Substitutions in a nanobody against a MerR family regulator

The target is a MerR family transcriptional regulator from the Terrabacteria group, possibly just one domain of it.

Target sequence: MKTVNEVSKIAGISIRTLQYYDKIGLLKPSAYSESGYRLYGDEDLKVLQSILLFKALEFPLKEIKEIITSKHYSRNLKLKDKV

Starting nanobody, numbered sequentially along the chain: QVQLVESGGGSVQAGGSLRLSCAASGVLSSLDEIGWFRQAPGKQREFVAAIDVVFDSTYYADSVKGRFTITRDNAKNTMYLQMDSLKPEDTAVYYCNALLILRNGQSYDYWGQGTQVTVSS

The predicted pose of the binder on its target:
């Protein structure tokens, strides 16, 4: 599990962007520390990479959220992890 | 660049109402989030209310829910904070805020100069 600060450094995005993604339900942390810090797992980081790819391709944020939160997309992401 | 200018602050007795305005020099609908923060003397700046511009959702701090209402008028490029049932603990400098998320995932926060709200008992 990684903190928001660690994810910010790895992904090269601001902490503020990650907080915004949590607020709008685009990428929520999988857990919280005892002191209330956001914690992200490996699956969350793969979802984040997909979000950043779609943003680089100039997809509107509404469309990205629909893609990322769809049942079909979540199932496909899990299957890729098992392969 | 976005410049934010607050107005409408002042003094009011407890139970009263005030309406704050934030006029923007940029287009509010092109931002990701717009809102209000406040800072009482000797305290950290705290969140009050926000509009998520992308999904048009509103968010409130628990301490103001049911008493404060955030709205915007895109034609006037202005957002508002209607503050009802004011309490002495609402006394603070209120700041207009705007968030821009860049394509590369970096972000900018724009801040107004602040407007004083004083609620006397």
């Amino acid at each position: 599990m990684k903190t928001v600060n660690e994810v910010s450094k790895i992904a090269g995005i601001s902490i503020r962007t990650l907080q915004y993604y949590d607020k709008i339900g685009l990428l929520k942390p999988s857990a919280y520390s005892e002191s209330g810090y956001r914690l992200y797992g490996d699956e969350d980081l793969k979802v984040l990479q997909s979000i950043l790819l779609f943003k680089a391709l100039e997809f509107p944020l509404k469309e990205i959220k629909e893609i990322i939160t769809s049942k079909h997309y979540s199932r496909n992401l899990k299957l890729k992890d098992k392969v | 660049q976005v410049q934010l200018v607050e107005s409408g602050g002042g003094s009011v007795q407890a139970g009263g109402s005030l309406r704050l305005s934030c006029a923007a020099s940029g287009v509010l609908s092109s931002l990701d989030e717009i809102g209000w923060f406040r800072q009482a003397p000797g305290k950290q700046r705290e969140f009050v209310a926000a509009i998520d511009v992308v999904f048009d959702s509103t968010y409130y701090a628990d301490s103001v829910k049911g008493r404060f209402t955030i709205t915007r008028d895109n034609a006037k490029n202005t957002m508002y904070l209607q503050m009802d049932s004011l309490k002495p603990e609402d006394t603070a400098v209120y700041y207009c805020n705007a968030l821009l998320i860049l394509r590369n995932g970096q972000s900018y926060d724009y801040w107004g100069q602040g407007t004083q709200v004083t609620v006397s008992s």

Every structure and binding outcome here is a computed prediction rather than a measurement.

Round 1. What do V54→N in CDR2 and Q106→L in CDR3 do to the starting nanobody? Result: The pair is predicted to boost binding and becomes the running best. N54 keeps valine's contact with target L61, and its amide adds a hydrogen bond to target Y20. L106 trades a hydrogen bond to the target's G12 backbone for nonpolar contact with neighboring I13, while binder S107 gains a backbone hydrogen bond to target S14. Either substitution could be responsible.

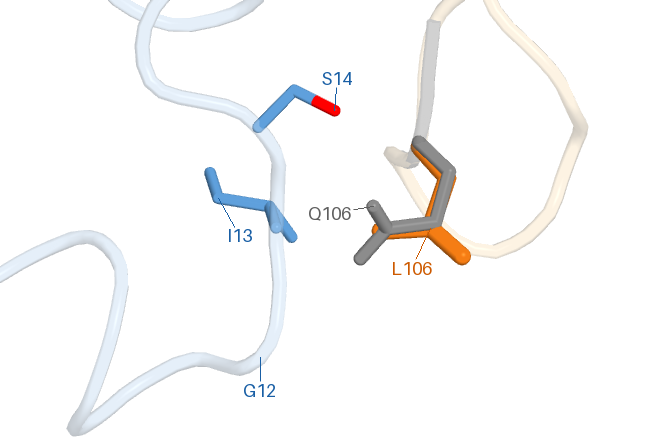
Q106→L beside target G12, I13 and S14, with the old side chain gray, the new one orange and target residues blue. Throughout, dashed lines are the polar contacts of just the one model drawn; only those that persist from model to model count as bonds in the text.

Round 2. How does the running best respond to E33→P, F55→Y, G105→L and L106→S? Result: Predicted binding is greatly diminished, and the set is dropped. The variant cannot be placed reliably on the target. Proline cannot make the salt bridges from binder E33 to target R16 and K23, and leucine may crowd the turn where G105 hydrogen-bonds through its backbone to target S14 and T17.

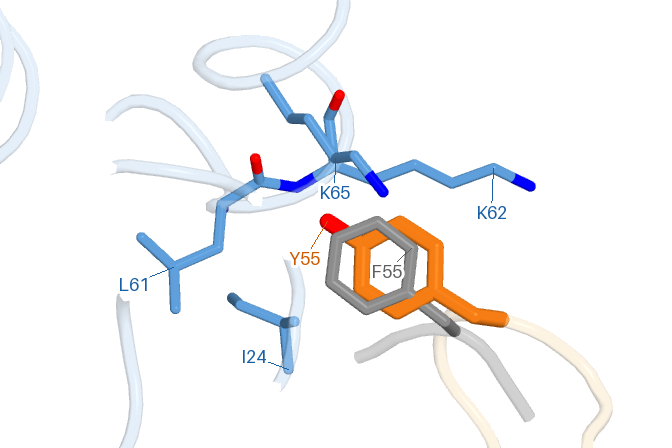
F55→Y laid onto the earlier pose, near target I24, L61, K62 and K65.

Round 3. What follows from D32→F, N54→V, F55→Y and S107→M? Result: These are predicted to be strongly deleterious and are discarded. The nanobody docks differently: F32, V54 and Y55 gather around target L53, and M107 meets target I67, H72 and Y73. Replacing polar partners of target Y20 and S14 with hydrophobic residues may make the original site less attractive.

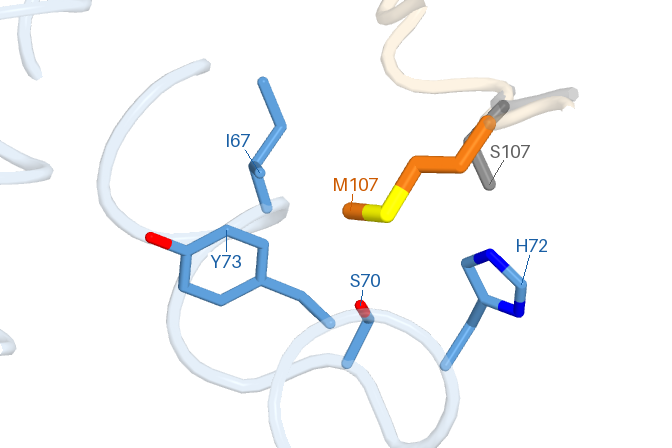
S107→M with the old binder laid onto the new pose, near target I67, S70, H72 and Y73.

Round 4. How do E33→Y, D52→F, L99→D and S107→Y fare? Result: They are predicted to diminish binding sharply, so the running best stands. No dependable pose emerges. The binder gives up the salt bridges of E33 and the side-chain hydrogen bonds from D52 to target Y20 and S107 to target S14. Aspartate at 99 also puts a charge where leucine lay against the Y20 ring, which is probably costly.

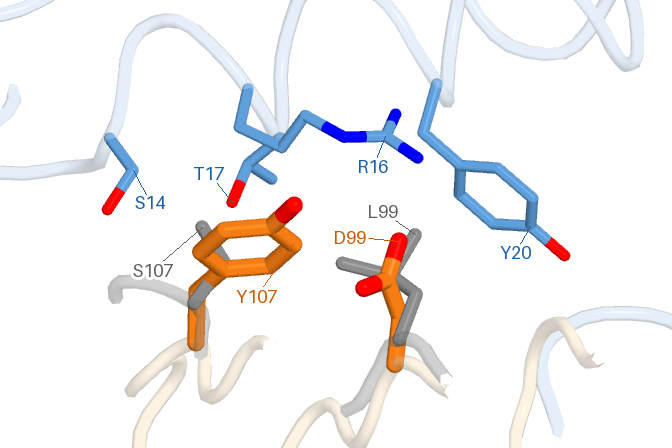
S107→Y and L99→D laid onto the earlier pose, near target S14, R16, T17 and Y20.

Round 5. What is the effect of N54→I, L99→F, G105→P and S107→G? Result: The combination is predicted to be highly deleterious and is not kept. Its placement is uncertain. Isoleucine cannot reproduce the hydrogen bond from N54 to target Y20, proline lacks a backbone NH, and glycine lacks the serine hydroxyl. Polar links on both CDR2 and CDR3 are therefore probably lost together.

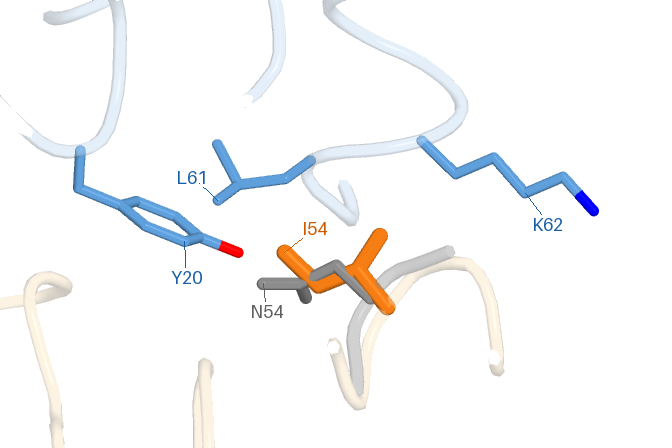
N54→I laid onto the earlier pose, near target Y20, L61 and K62.

Round 6. What happens with D32→R, N54→R, R103→Y and L106→K? Result: Binding is predicted to diminish steeply, leaving the running best in place. No arrangement of the complex is convincing. Tyrosine cannot replace the salt bridge from binder R103 to target E58, and the new basic side chains may be repelled by a target face already rich in lysine and arginine.

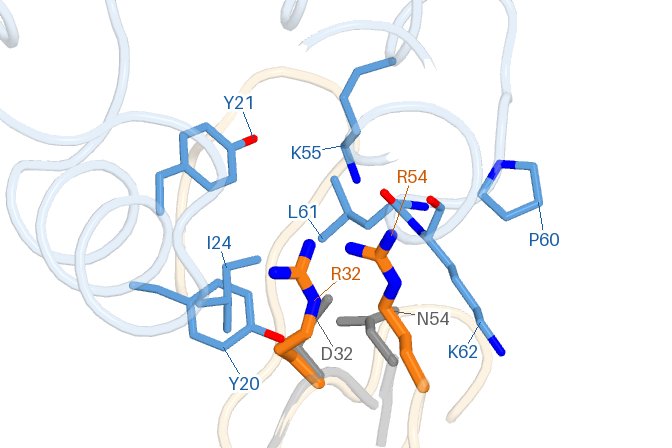
D32→R and N54→R laid onto the earlier pose, near target Y20, Y21, I24, K55, P60, L61 and K62.

Round 7. What comes of E33→D in CDR1 with G105→E in CDR3? Result: A strongly deleterious effect is predicted, and both are dropped. The docking is unreliable. Aspartate keeps the charge but may be too short to span target R16 and K23, while glutamate may fit poorly where glycine sat close to target S14 and T17.

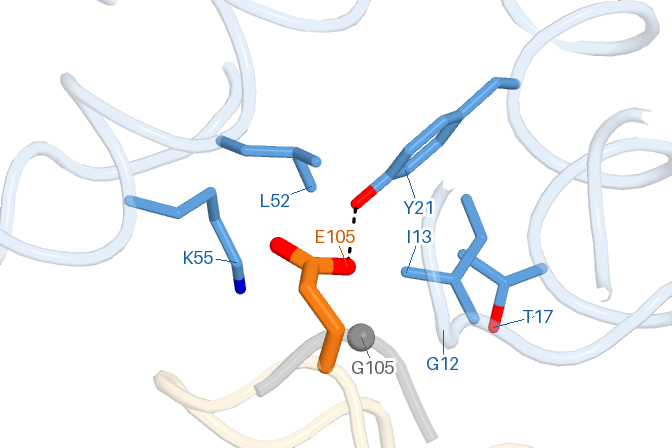
G105→E near target G12, I13, T17, Y21, L52 and K55.

Round 8. How do D52→R, R103→M, G105→R and D109→G affect the design? Result: The set is predicted to diminish binding severely and is rejected. With no trustworthy pose, the old contacts offer the only clues. Binder R103 and D109 formed salt bridges with target E58 and R16, respectively, and neither replacement can. The new arginines also bring bulk and positive charge toward a basic surface.

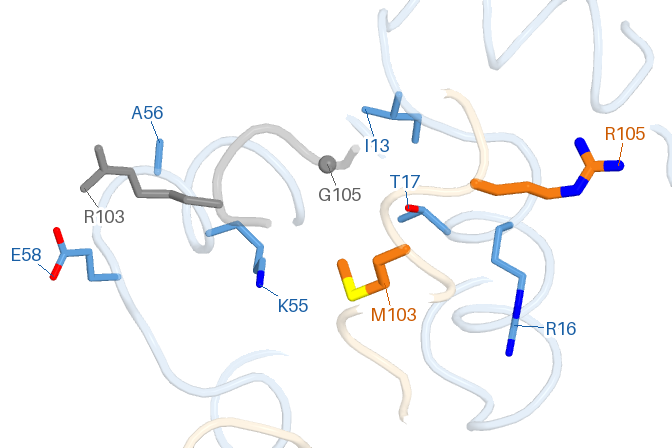
R103→M and G105→R laid onto the earlier pose, near target I13, R16, T17, K55, A56 and E58.

Round 9. What about F55→D together with D109→S? Result: This pair is predicted to be very deleterious and goes no further. The nanobody finds no well-defined position. Binder F55 rested against target I24, K62 and K65; aspartate might suit the lysines, but offers little to the isoleucine. Serine at 109 also forfeits the salt bridge to target R16.

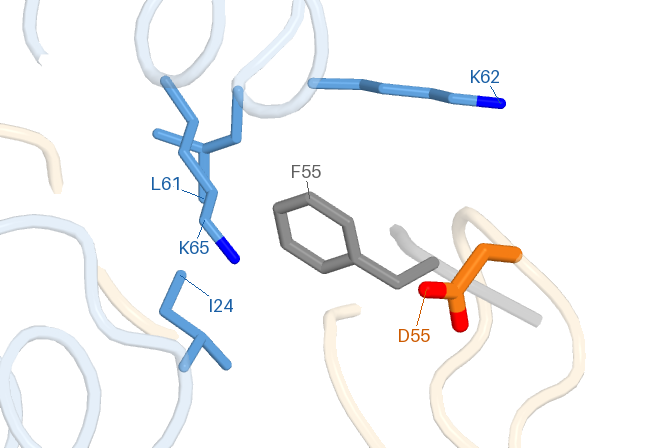
F55→D laid onto the earlier pose, near target I24, L61, K62 and K65.

Round 10. What do N54→A and L106→G do? Result: They are predicted to diminish binding greatly, and the running best is retained. A54 still touches target L61 but cannot hydrogen-bond to Y20. G106 loses target I13 and only grazes S14 and T17. Binder D52 gains contact with target I24, but S107 loses its backbone hydrogen bond to S14. The interactions gained in round 1 are thus undone, which likely explains the drop.

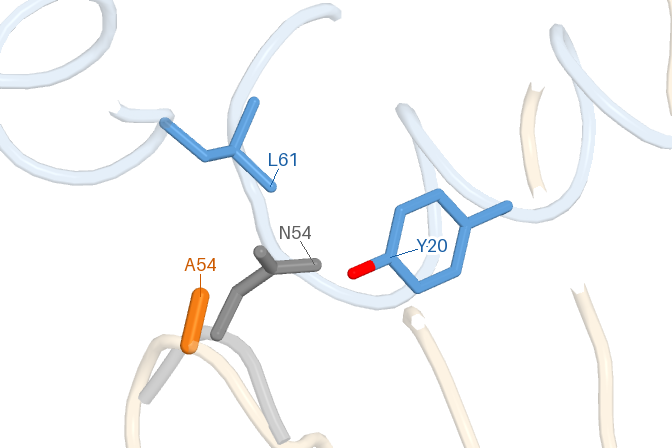
N54→A near target Y20 and L61.

Round 11. How does the design fare with S30→R, F55→L, L99→F and L102→A? Result: The set is predicted to be beneficial and becomes the running best. F99 lies against target R16 and Y20, as leucine did, and binder I101 gains contact with target Y21 and K55, including a backbone hydrogen bond to K55. This closer CDR3 fit may outweigh the losses: L55 holds target I24 but not K62 or K65, and binder E33 and S107 lose their links to target R16. Before and after, position 30 makes no lasting contact and 102 only brushes target K55. F99 also appeared in round 5, so a losing set need not condemn each member.

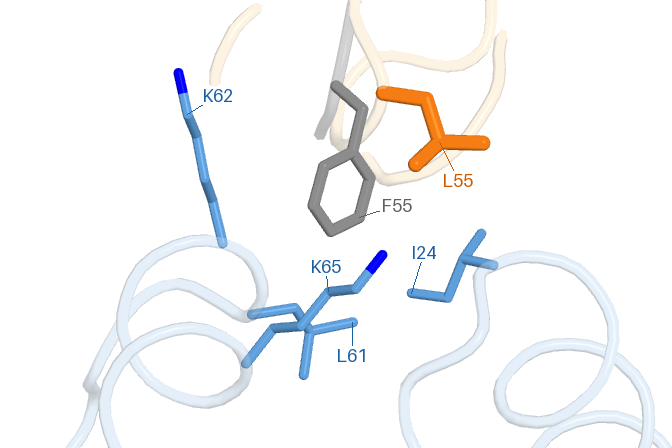
F55→L near target I24, L61, K62 and K65.

Round 12. What is the effect of G105→S and L106→F, side by side in CDR3? Result: Together they are predicted to boost binding, and both are carried forward. Their own contacts do not explain this. S105 loses glycine's hydrogen bonds and merely skims target I13, L52 and K55, while F106 leaves target I13 and just grazes G12. Binder S107 also loses its backbone hydrogen bond to target S14. The benefit may be indirect, since binder E33 regains its salt bridge to target R16 and meets Y20, and D52 reaches target I24.

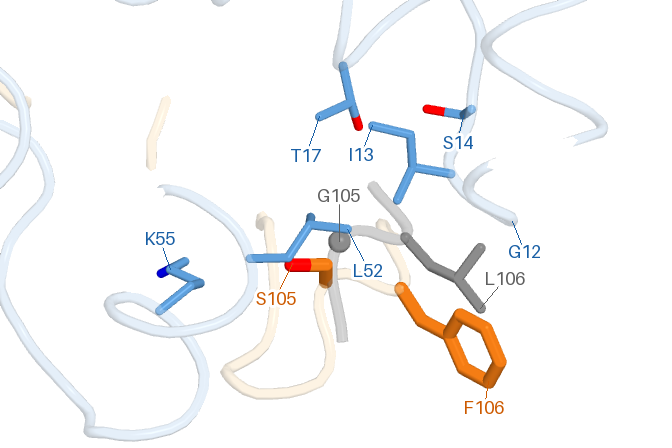
G105→S and L106→F near target G12, I13, S14, T17, L52 and K55.

Round 13. What follows from N54→R, Y59→V, N97→T and F99→I? Result: Predicted binding is sharply diminished, and none is adopted. The pose is unresolved. Shorter side chains may no longer reach target K23 from position 59 or hydrogen-bond to target R16 from 97. Isoleucine probably covers less of target R16, T17 and Y20 than F99 did, and arginine may be too long for asparagine's place beside Y20.

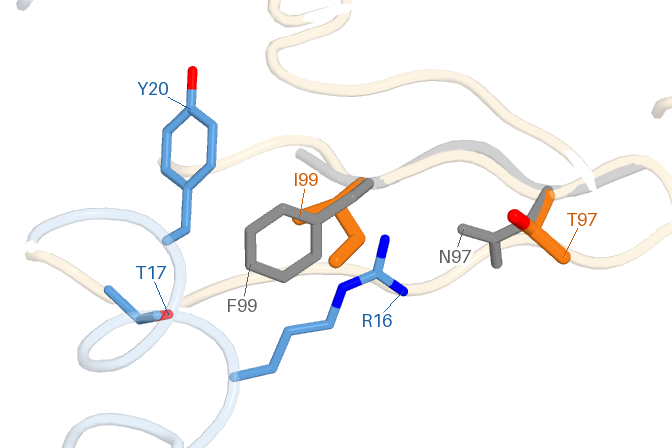
F99→I and N97→T laid onto the earlier pose, near target R16, T17 and Y20.

Round 14. How do D52→F and Y59→I, both in CDR2, perform? Result: The prediction is strongly deleterious, so the running best stays. F52 lies against target Y20, K23 and I24 but cannot make aspartate's hydrogen bond to Y20, and I59 loses tyrosine's contact with K23. Binder N54 also loses its hydrogen bond to Y20, and R103 its hydrogen bonds to the target's A56 backbone. Added nonpolar contact, including binder L55 against target L61, apparently does not compensate.

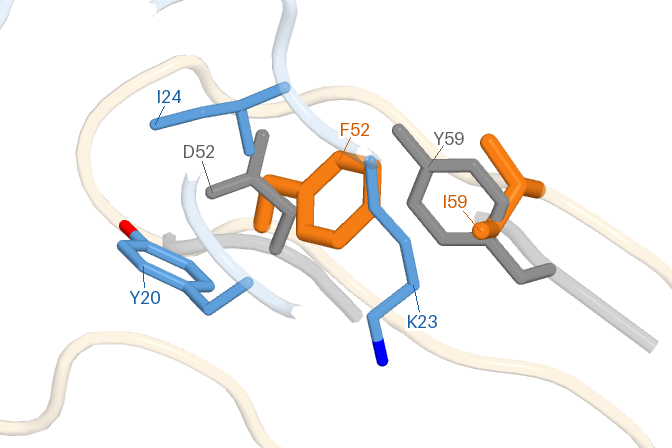
D52→F and Y59→I near target Y20, K23 and I24.

Round 15. What comes of Y59→R, F99→W, R103→N and S105→E? Result: These are predicted to diminish binding heavily and are set aside. No credible docking is found. Binder R103 both hydrogen-bonded to the target's A56 backbone and paired with E58, a role asparagine is too short and uncharged to fill. Arginine at 59 may repel target K23, and tryptophan may overfill the space beside target Y20.

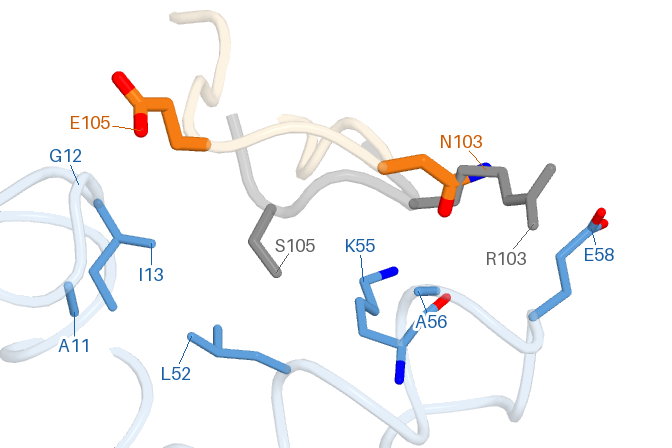
R103→N and S105→E laid onto the earlier pose, near target A11, G12, I13, L52, K55, A56 and E58.

Round 16. What happens with D32→N, N54→V, F99→L and S105→G? Result: The variant is discarded, as the set is predicted to be highly deleterious. Its position on the target is unclear. The last three substitutions restore starting residues, removing the hydrogen-bonding amide of N54 and the ring of F99 from around target Y20. D32 bonded to Y20 through its backbone, which asparagine retains, so any cost there may come from lost charge.

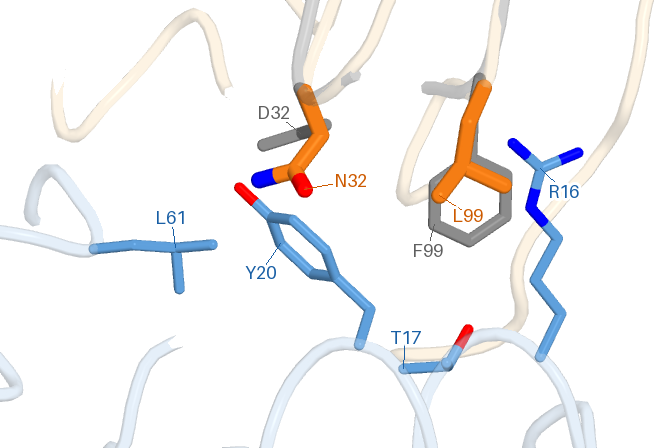
F99→L and D32→N laid onto the earlier pose, near target R16, T17, Y20 and L61.

Round 17. What do I101→L and F106→Y do? Result: They are predicted to diminish binding greatly and are not kept. L101 preserves isoleucine's contacts with target T17, Y20, Y21 and K55, including the backbone hydrogen bond. Y106 loses a faint touch on target G12, and binder R103 loses its backbone-to-backbone hydrogen bond with target A56. These small differences do not readily explain so large a drop.

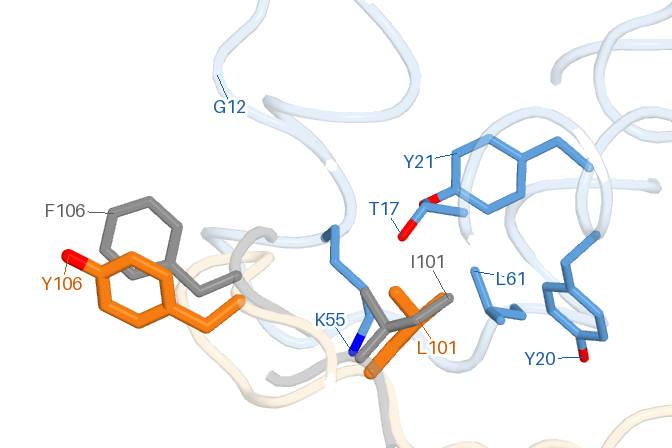
I101→L and F106→Y near target G12, T17, Y20, Y21, K55 and L61.

The overall best is the round 12 design, which carries S30→R, V54→N, F55→L, L99→F, L102→A, G105→S and Q106→F. It is predicted to bind far better than the start, with a confidently modelled interface.

Final sequence: QVQLVESGGGSVQAGGSLRLSCAASGVLSRLDEIGWFRQAPGKQREFVAAIDVNLDSTYYADSVKGRFTITRDNAKNTMYLQMDSLKPEDTAVYYCNAFLIARNSFSYDYWGQGTQVTVSS

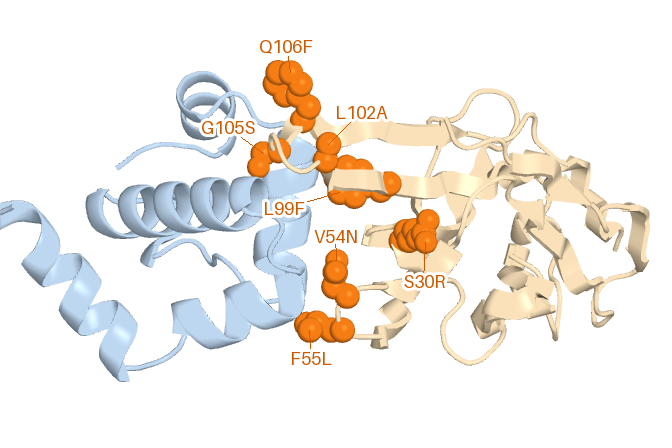
The final complex, with the target pale blue, the binder pale orange and side chains that differ from the start as orange spheres.

No substitution was tested alone, so these preferences are inferences. The predictions favor surrounding target Y20 with hydrogen bonds from binder D52, N54 and the D32 backbone, and with hydrophobic contact from F99 and I101. They favor acidic E33 and D109, with polar N97, facing target R16; E33 also pairs with target K23, against which Y59 rests. Binder R103 complements target E58 and the A56 backbone, L55 covers target I24, and small, polar S107 hydrogen-bonds to target S14 and T17. Serine at 105 and phenylalanine at 106 are favored together despite little direct contact. The predictions disfavor sets that remove salt bridges, replace the polar partners of Y20 with hydrophobic residues, bring extra positive charge against the target's basic face, or put bulky or charged side chains at 105.